# A nanobody against a Gnk2-homologous domain

Our target was a Gnk2-homologous domain-containing protein from the Solanaceae: MDPILRMEVLTTFLIIGMFWFSSFVRSEPNTKVVNYICNGNVYDKSGPFALSLAYVVEALQNVTPNQGYDYYITSPYPNDALAYGHATCNSIIEFSDCGLCLSSAKSFLLSTCDGSIGGQVEFVDCSMRYEQYSFS

Our starting nanobody was this: QVQLVESGGGLVQPRGSLRLSCAASGFTVDEGSMSWYRQAPGKEREMVSTINAHNGNANYSDSVKGRFTISRDNAKNTVYLHMNSLKPEDTAVYYCNAYREGSNPWGQGTQVTVSS

Modelled complex:
């Protein structure tokens, strides 16, 4: 058996094994919906707000765990269609569960409030909100 | 001019019922997602119930789920909150709000008091 081929096979099994092991030891955030509301008005999905919203909800998901579980963001551009976002995580959950919870909140808002110019969701373990205007 | 006017509040005994009304003018109640909020003395305003504009689905805070029902009457341009099995902790000023483009109007509020 070729040593290079043997190394590739062993590397593949290790990667697969690591994936299965991670699945078995992962905790899960509580994403039971406590409350949500979608704005009744819609934005043009081919327009500039769609870009701003995508930026904001991605950043809320990825940055909030490293920003004290409470993070506000404004999209950087385009200036005529800014999006404003806020996310929180329950202080008692692990860093990785905060990210998973906010991933679910992002998916929930984009599907349930599909095309809405604003929306907010509260799960047991995290919350996410976006608007076309600054808020606190 | 966009306006919301709440009515139907009052004093009620525990386990009693009330119906609150939110009459809209300057827009139609199906143009926005309509909500009821409440504020008890010394507390922040909290969501009670919402009816979403595009699908008509309602959601409720856990504290009122199973006891309160939100409904919308497009012909009367009015949103209702049907409150049953009232408790002293439901005592608050109840506000109607619209979530729409152009403005997010609030009503003046209507007082609900549940005697202990």
């Amino acid at each position: 058996m070729d040593p290079i081929l043997r190394m590739e096979v062993l590397t593949t099994f290790l990667i697969i094994g690591m994936f299965w092991f991670s699945s078995f030891v992962r905790s899960e955030p509580n994403t039971k919906v406590v409350n949500y509301i979608c704005n009744g008005n819609v934005y043009d999905k081919s327009g500039p707000f769609a870009l701003s919203l995508a930026y904001v909800v991605e950043a809320l998901q990825n940055v909030t765990p490293n920003q004290g579980y409470d993070y506000y963001i404004t999209s950087p551009y385009p200036n005529d269609a800014l999006a404003y976002g806020h996310a929180t995580c329950n202080s008692i959950i692990e860093f990785s569960d905060c990210g998973l919870c906010l991933s679910s909140a992002k998916s929930f808002l984009l599907s349930t409030c599909d095309g809405s110019i604003g929306g907010q969701v509260e799960f047991v373990d995290c919350s996410m909100r976006y608007e076309q205007y600054s808020f606190s | 001019q966009v306006q919301l006017v709440e009515s139907g509040g009052g004093l009620v005994q525990p386990r009693g019922s009330l119906r609150l009304s939110c009459a809209a003018s300057g827009f139609t109640v199906d143009e926005g997602s309509m909500s009821w909020y409440r504020q008890a003395p010394g507390k922040e305003r909290e969501m009670v119930s919402t009816i979403n504009a595009h699908n008509g689905n309602a959601n409720y805070s856990d504290s009122v789920k199973g006891r309160f029902t939100i409904s919308r009457d497009n012909a009367k341009n009015t949103v209702y909150l049907h409150m049953n099995s009232l408790k002293p902790e439901d005592t608050a000023v109840y506000y109607c709000n619209a979530y729409r483009e152009g403005s997010n109007p609030w009503g003046q509020g209507t007082q609900v008091t549940v005697s202990s």

The site centred on a target strand, V34 to C38, the loop that follows it, and nearby E131 and Y133. Binder S33, T50 and Y99 gathered around target I37, while binder S33 and N52 hydrogen-bonded to the backbone of target C38. From the framework, M47 lay against target N35, and D62 formed a salt bridge with target K32.

Numbering runs sequentially along each chain, without an antibody scheme, and residues are the binder's unless assigned to the target. All the structures and binding effects we will discuss were predicted by a model, and none was measured at the bench. Each variant was compared with the parent sequence, meaning the best design up to that point.

## CDR3 and CDR2 around the strand

We began with R100→I, at a CDR3 arginine that only brushed target N39 and N41. Predicted affinity decreased, and R100 stayed. The model could not place this variant reliably, and such faint original contacts do not explain the loss.

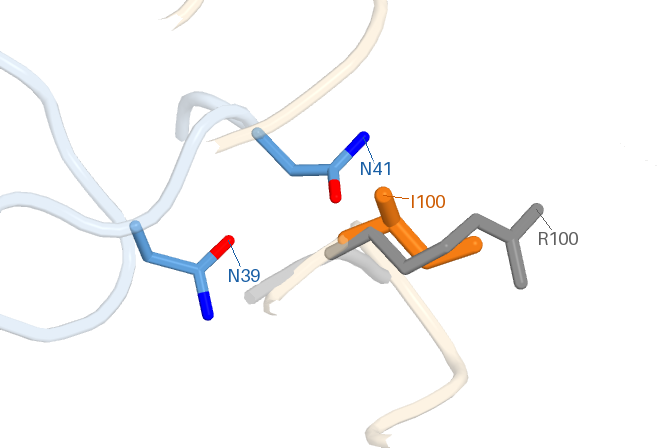
R100→I, overlaid on the parent's pose, with the old side chain in gray, the new one in orange, and target N39 and N41 in blue. In every panel, a dashed line is a polar contact in that particular model; the description keeps to bonds found in a majority of the models.

Over in CDR2, N57→D changed a residue that grazed target Y36. The modelled interface improved, and the mutation was kept. D57 hydrogen-bonded to target Y36, and N52 gained a bond to that residue's backbone. A carboxylate is a good acceptor for a tyrosine hydroxyl, which may have helped settle the loop against the strand.

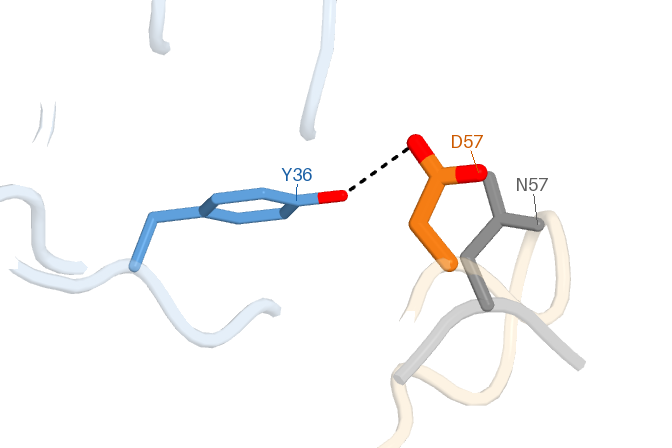
N57→D beside target Y36.

G102→E added a side chain where CDR3 had no lasting contact with the target. Predicted affinity increased, giving us a new parent sequence. E102 rested against target Y133, and the neighbouring contacts shifted: the backbones of Y99 and R100 bonded to target G40 and N41 respectively, while E101 lost its hold on target N41 and I117. Glutamate's methylene groups can lie against an aromatic ring, so the benefit may have come from packing.

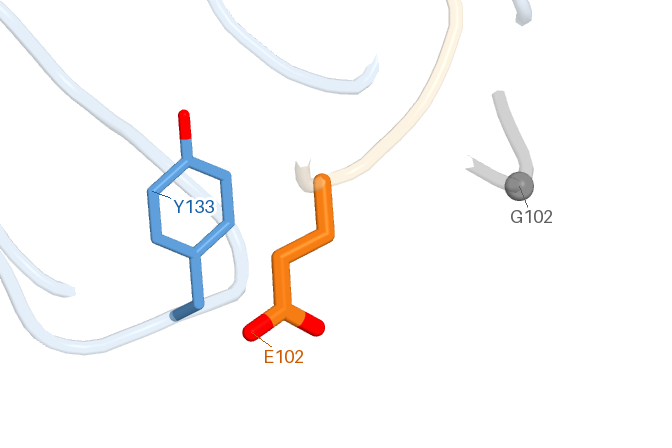
G102→E near target Y133, with the earlier binder overlaid on the new pose.

Next came N52→S/D57→N/Y99→R. N52 had bonded to the backbone of target Y36 and C38, and D57 to target Y36. Y99 had covered target I37 through N39 and bonded to target G40, G119 and E131. The modelled interface deteriorated sharply, and the variant was dropped. No dependable binding arrangement emerged. Losing so well-connected a tyrosine is a plausible cause, but the three effects cannot be separated here.

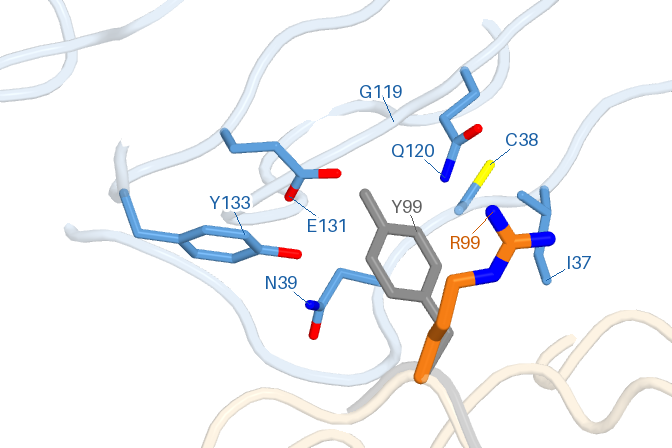
Y99→R, overlaid on the parent's pose, among target residues including I37, C38, N39 and E131.

In N52→Q/A58→T/S103→H, only the first position had been engaging the target, through those backbone bonds and packing against target Y36. Predicted affinity increased, and all three mutations were carried forward. Q52 made the same contacts, T58 and H103 made no steady ones, and D57 stopped packing against target Y36. The contacts leave the gain unexplained, although glutamine's extra reach might allow a more comfortable bonding geometry.

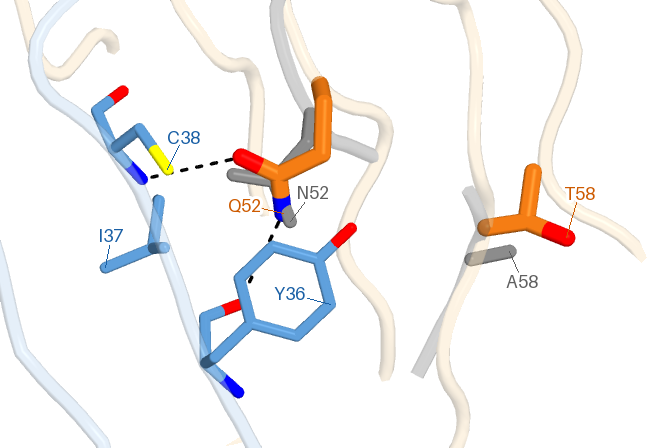
N52→Q/A58→T, with target Y36, I37 and C38.

## CDR1 and the middle of CDR3

G32→Y/E101→G altered two peripheral residues: G32 had skimmed target G40, and E101 had skimmed target N39, N41 and Y133. The pair improved the modelled interface and entered the parent sequence. Y32 lightly met target N39 and N41, G101 stayed just within reach of target Y133, and T50 gained packing against target I37. The backbone bonds to target G40 and N41 disappeared. Perhaps glycine let CDR3 relax, or tyrosine filled space near the target loop.

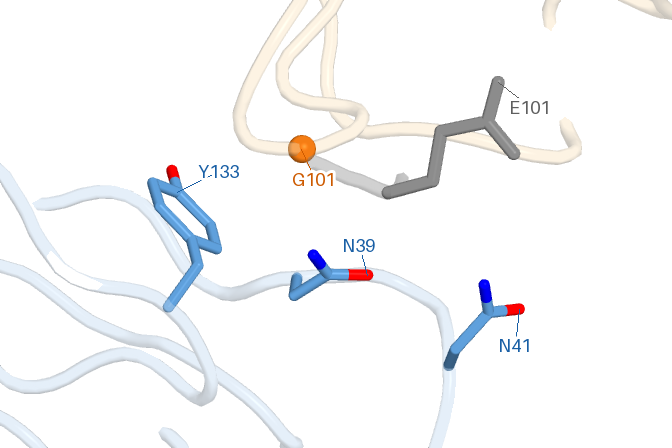
E101→G near target N39, N41 and Y133.

Now consider S33→L. This CDR1 serine sat against target I37 and bonded to the backbone of target C38. There was a large decrease in predicted affinity, so serine remained. The model found no convincing placement for the variant. Leucine has no hydroxyl and was probably too bulky for a position so close to the strand.

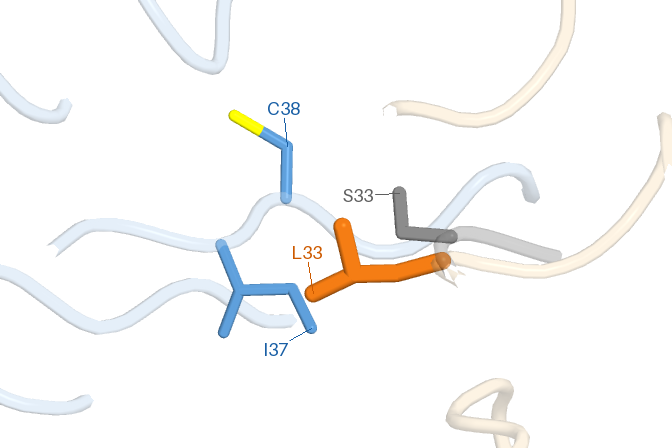
S33→L, overlaid on the parent's pose, beside target I37 and C38.

G101→L/E102→D changed two neighbours of target Y133, which the glycine touched faintly and the glutamate more fully. The modelled interface deteriorated greatly, and neither mutation was kept. L101 reached target I117, but D102 had no stable partner. Aspartate may have been too short to reach the ring, or leucine may have distorted the loop.

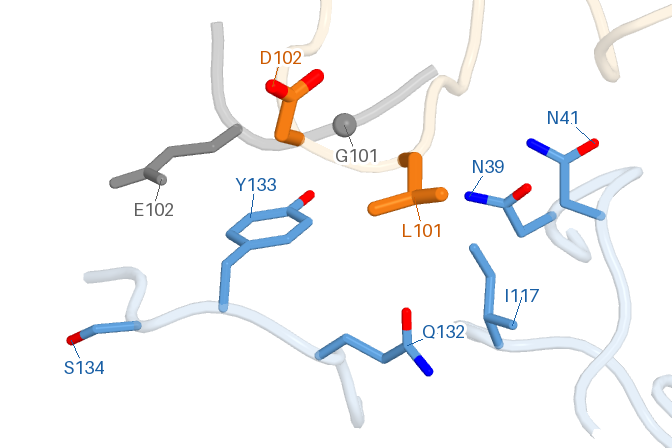
G101→L/E102→D, with target residues including N41, I117 and Y133.

## CDR3 over the strand and beside target Y133

Y99→I replaced the tyrosine alone. At this stage it lay against target I37, C38, N39, G118 and E131, bonding to that glutamate and to the backbone of target G119. Predicted affinity decreased steeply, and the parent sequence stood. The variant could not be positioned with confidence, suggesting that a branched hydrophobic group was no substitute for a long, flat ring with a polar tip.

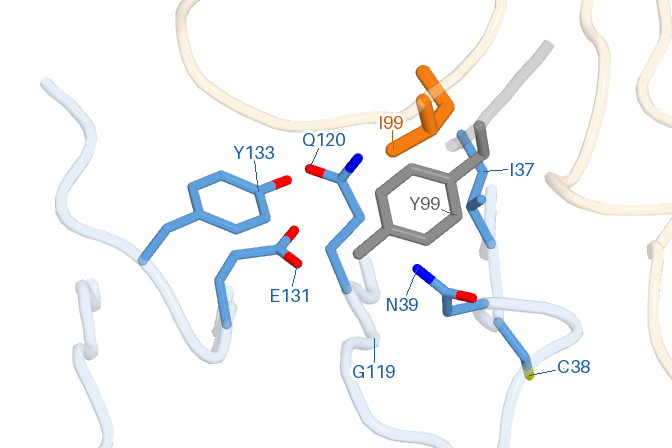
Y99→I among target residues including I37, N39, G119 and E131.

Y99→A cut the same side chain, with the same partners, down to a methyl group. Here too the modelled interface deteriorated severely, and tyrosine was retained. A99 made only glancing contact with target I37 through G40, and S33 lost its packing against target I37. The tyrosine therefore seemed to help seat CDR1 as well.

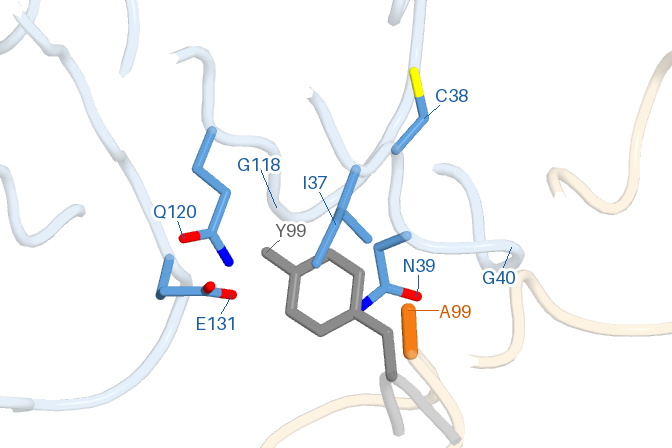
Y99→A, with target residues including I37, C38, N39 and G40.

With G101→N, we returned to the glycine at the fringe of target Y133. Predicted affinity decreased, and the mutation was discarded. N101 touched that ring just as lightly, while T50 gained a bond to the backbone of target Y36. These contacts offer no explanation, but the loop may have preferred backbone angles most easily adopted by glycine.

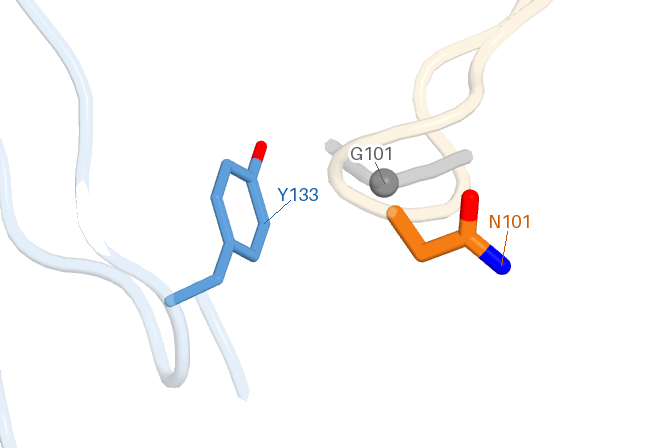
G101→N beside target Y133.

## CDR2 and the rim of the site

D57→Y replaced an aspartate that by now only grazed target Y36. The modelled interface deteriorated, leaving D57 in place. The new ring made equally little contact with target Y36, and H54 lost its packing against target C38. The added bulk may have nudged CDR2 out of position.

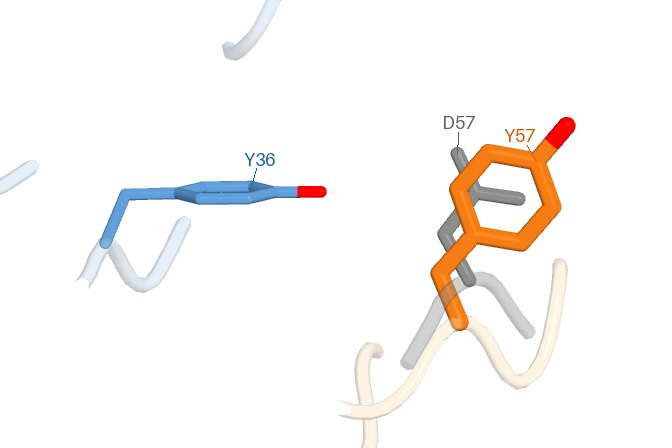
D57→Y next to target Y36.

Then came N59→R/R100→S/G101→D. N59 had bonded to target N35, the backbone of R100 had bonded to target N39, and G101 had brushed target Y133. Predicted affinity decreased, and the set was left behind. R59 instead bonded to the backbone of target V33 and lay against target V33 and Y36, while S100 and D101 preserved their predecessors' contacts. D57 regained its bond to target Y36, but T50 lost its packing against target I37. Either the rearrangement along the strand or the loss of glycine could have been responsible.

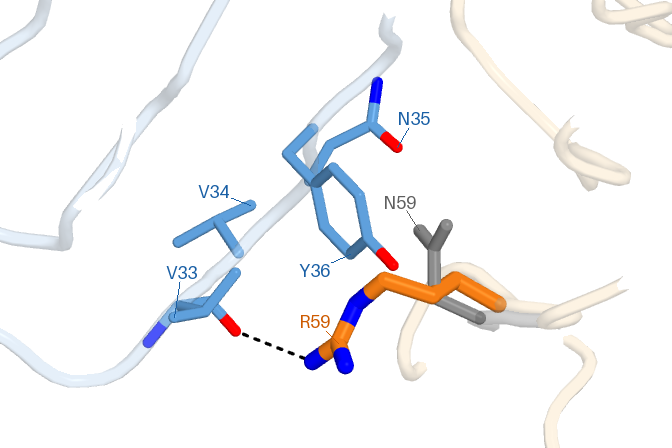
N59→R along target V33, V34, N35 and Y36.

Y32→F/M34→L/H54→K/R100→I involved all three CDRs. Y32 had lightly touched target N39 and N41, M34 had no regular partner, H54 had leaned on target C38, and R100 had its backbone bond to target N39. The modelled interface improved, and this became the parent sequence. F32 settled against target N41, L34 remained out of steady contact, and K54 just reached target V42. I100 kept the backbone bond, which needs no arginine side chain.

Packing by F32 may have helped, but no variant isolated it. Recall that R100→I alone had decreased predicted affinity in the starting design. Either its surroundings now suited it, or the other mutations outweighed its cost.

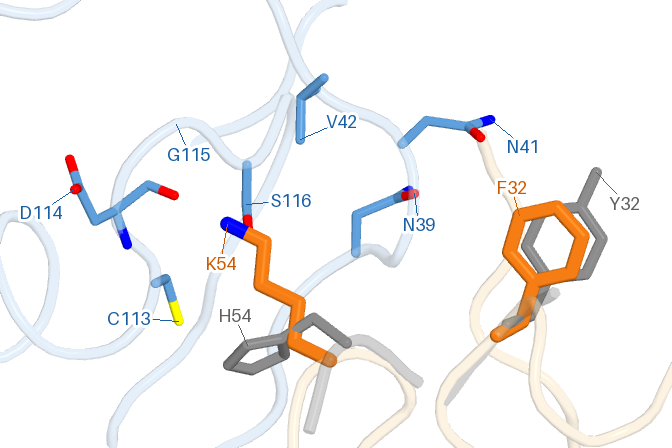
Y32→F/H54→K, with target residues including N39, N41 and V42.

Q52→N restored the original residue where glutamine lay against target Y36 and bonded to the backbone of target Y36 and C38. Predicted affinity decreased, so Q52 stayed. Asparagine kept those contacts and N55 gained a bond to target Y36, but N59 lost its bond to target N35. The shorter side chain may have held the strand only by shifting the rest of CDR2.

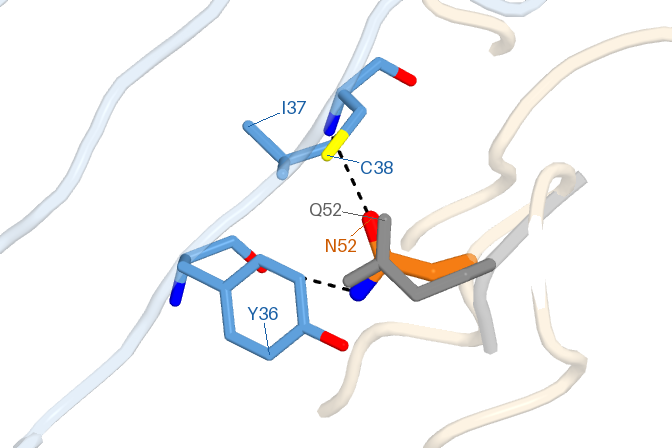
Q52→N beside target Y36, I37 and C38.

## Around target I37 and the adjoining loop

In F32→W/S35→Y/E102→V, the outgoing residues had rested on target N41, skimmed target I37 and lain against target Y133, respectively. The modelled interface deteriorated markedly, and none was adopted. W32 still met target N41 and Y35 pressed against target I37, but V102 scarcely reached target Y133, and N59 lost its bond to target N35. Crowding by the larger rings and valine's short reach were both plausible causes.

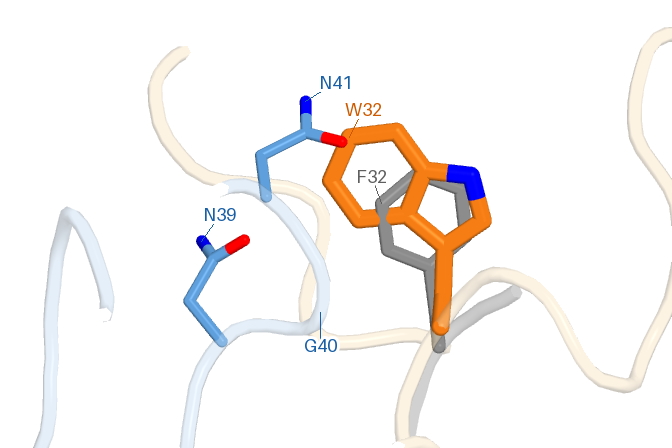
F32→W near target N39, G40 and N41.

I100→P changed a residue that held target N39 through its backbone. Predicted affinity decreased by a wide margin, and isoleucine was kept. Proline touched target N39 without the hydrogen bond. G101 lost a backbone bond to target Y133, E102 left that ring for a salt bridge with target R129, and Y99 lost its packing against target G118. Proline lacks a backbone NH and restricts the chain, so it probably both removed a bond and reshaped CDR3.

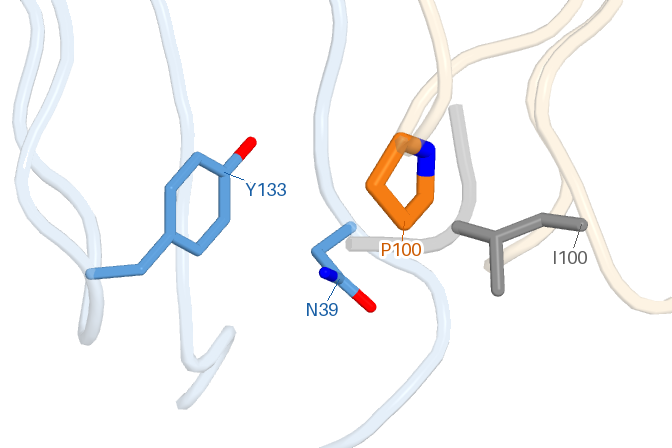
I100→P, with target N39 and Y133.

S35→Q/K54→N/N55→F/Y99→I combined marginal and central positions. S35 had grazed target I37, K54 had grazed target V42, and N55 had no consistent contact, while Y99 spanned the site from target I37 to E131. The modelled interface deteriorated heavily, and the parent sequence was unchanged. No reliable complex was predicted. Given its effect alone, Y99→I may have been enough to account for this.

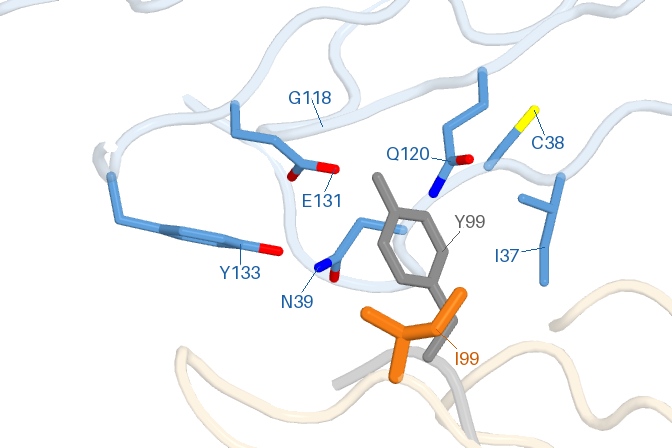
Y99→I, overlaid on the parent's pose, with target residues including I37, N39, G118 and E131.

## What this target wants from a binder

The best design overall was the one produced by Y32→F/M34→L/H54→K/R100→I: QVQLVESGGGLVQPRGSLRLSCAASGFTVDEFSLSWYRQAPGKEREMVSTIQAKNGDTNYSDSVKGRFTISRDNAKNTVYLHMNSLKPEDTAVYYCNAYIGEHNPWGQGTQVTVSS

Relative to the start, it carried G32→F/M34→L/N52→Q/H54→K/N57→D/A58→T/R100→I/E101→G/G102→E/S103→H. Its predicted affinity was far higher, and its interface was modelled with confidence.

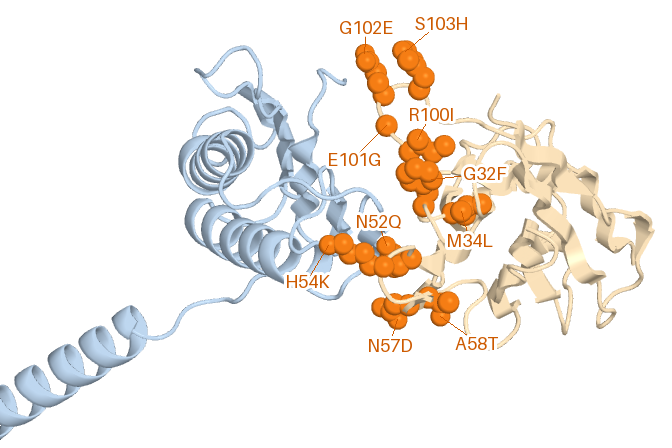
The final complex, with the target in pale blue, the binder in pale orange, and side chains that differ from the start as orange spheres.

So what should we take away? The predictions favored a binder that enclosed target I37 and hydrogen-bonded to the backbone on either side. That meant tyrosine at 99, reaching across to target G119 and E131, a small serine at 33, and glutamine in preference to asparagine at 52. M47, T50 and N59 supported this core around target N35, and D62 paired with target K32.

Toward the edges, they favored aspartate at 57, a flexible glycine at 101, and glutamate at 102, long enough to lie against target Y133. Position 100 appeared to need a backbone free to bond to target N39. Phenylalanine at 32 fitted against target N41, though its own contribution remained uncertain.

The predictions argued against replacing Y99, putting bulk at 33 or 57, giving 101 a side chain, or placing proline at 100. Shortening 102 also looked unfavorable, although it was tried only alongside other mutations. In these models, a new contact seldom made up for disturbing the binder's hold on the strand or on target Y133.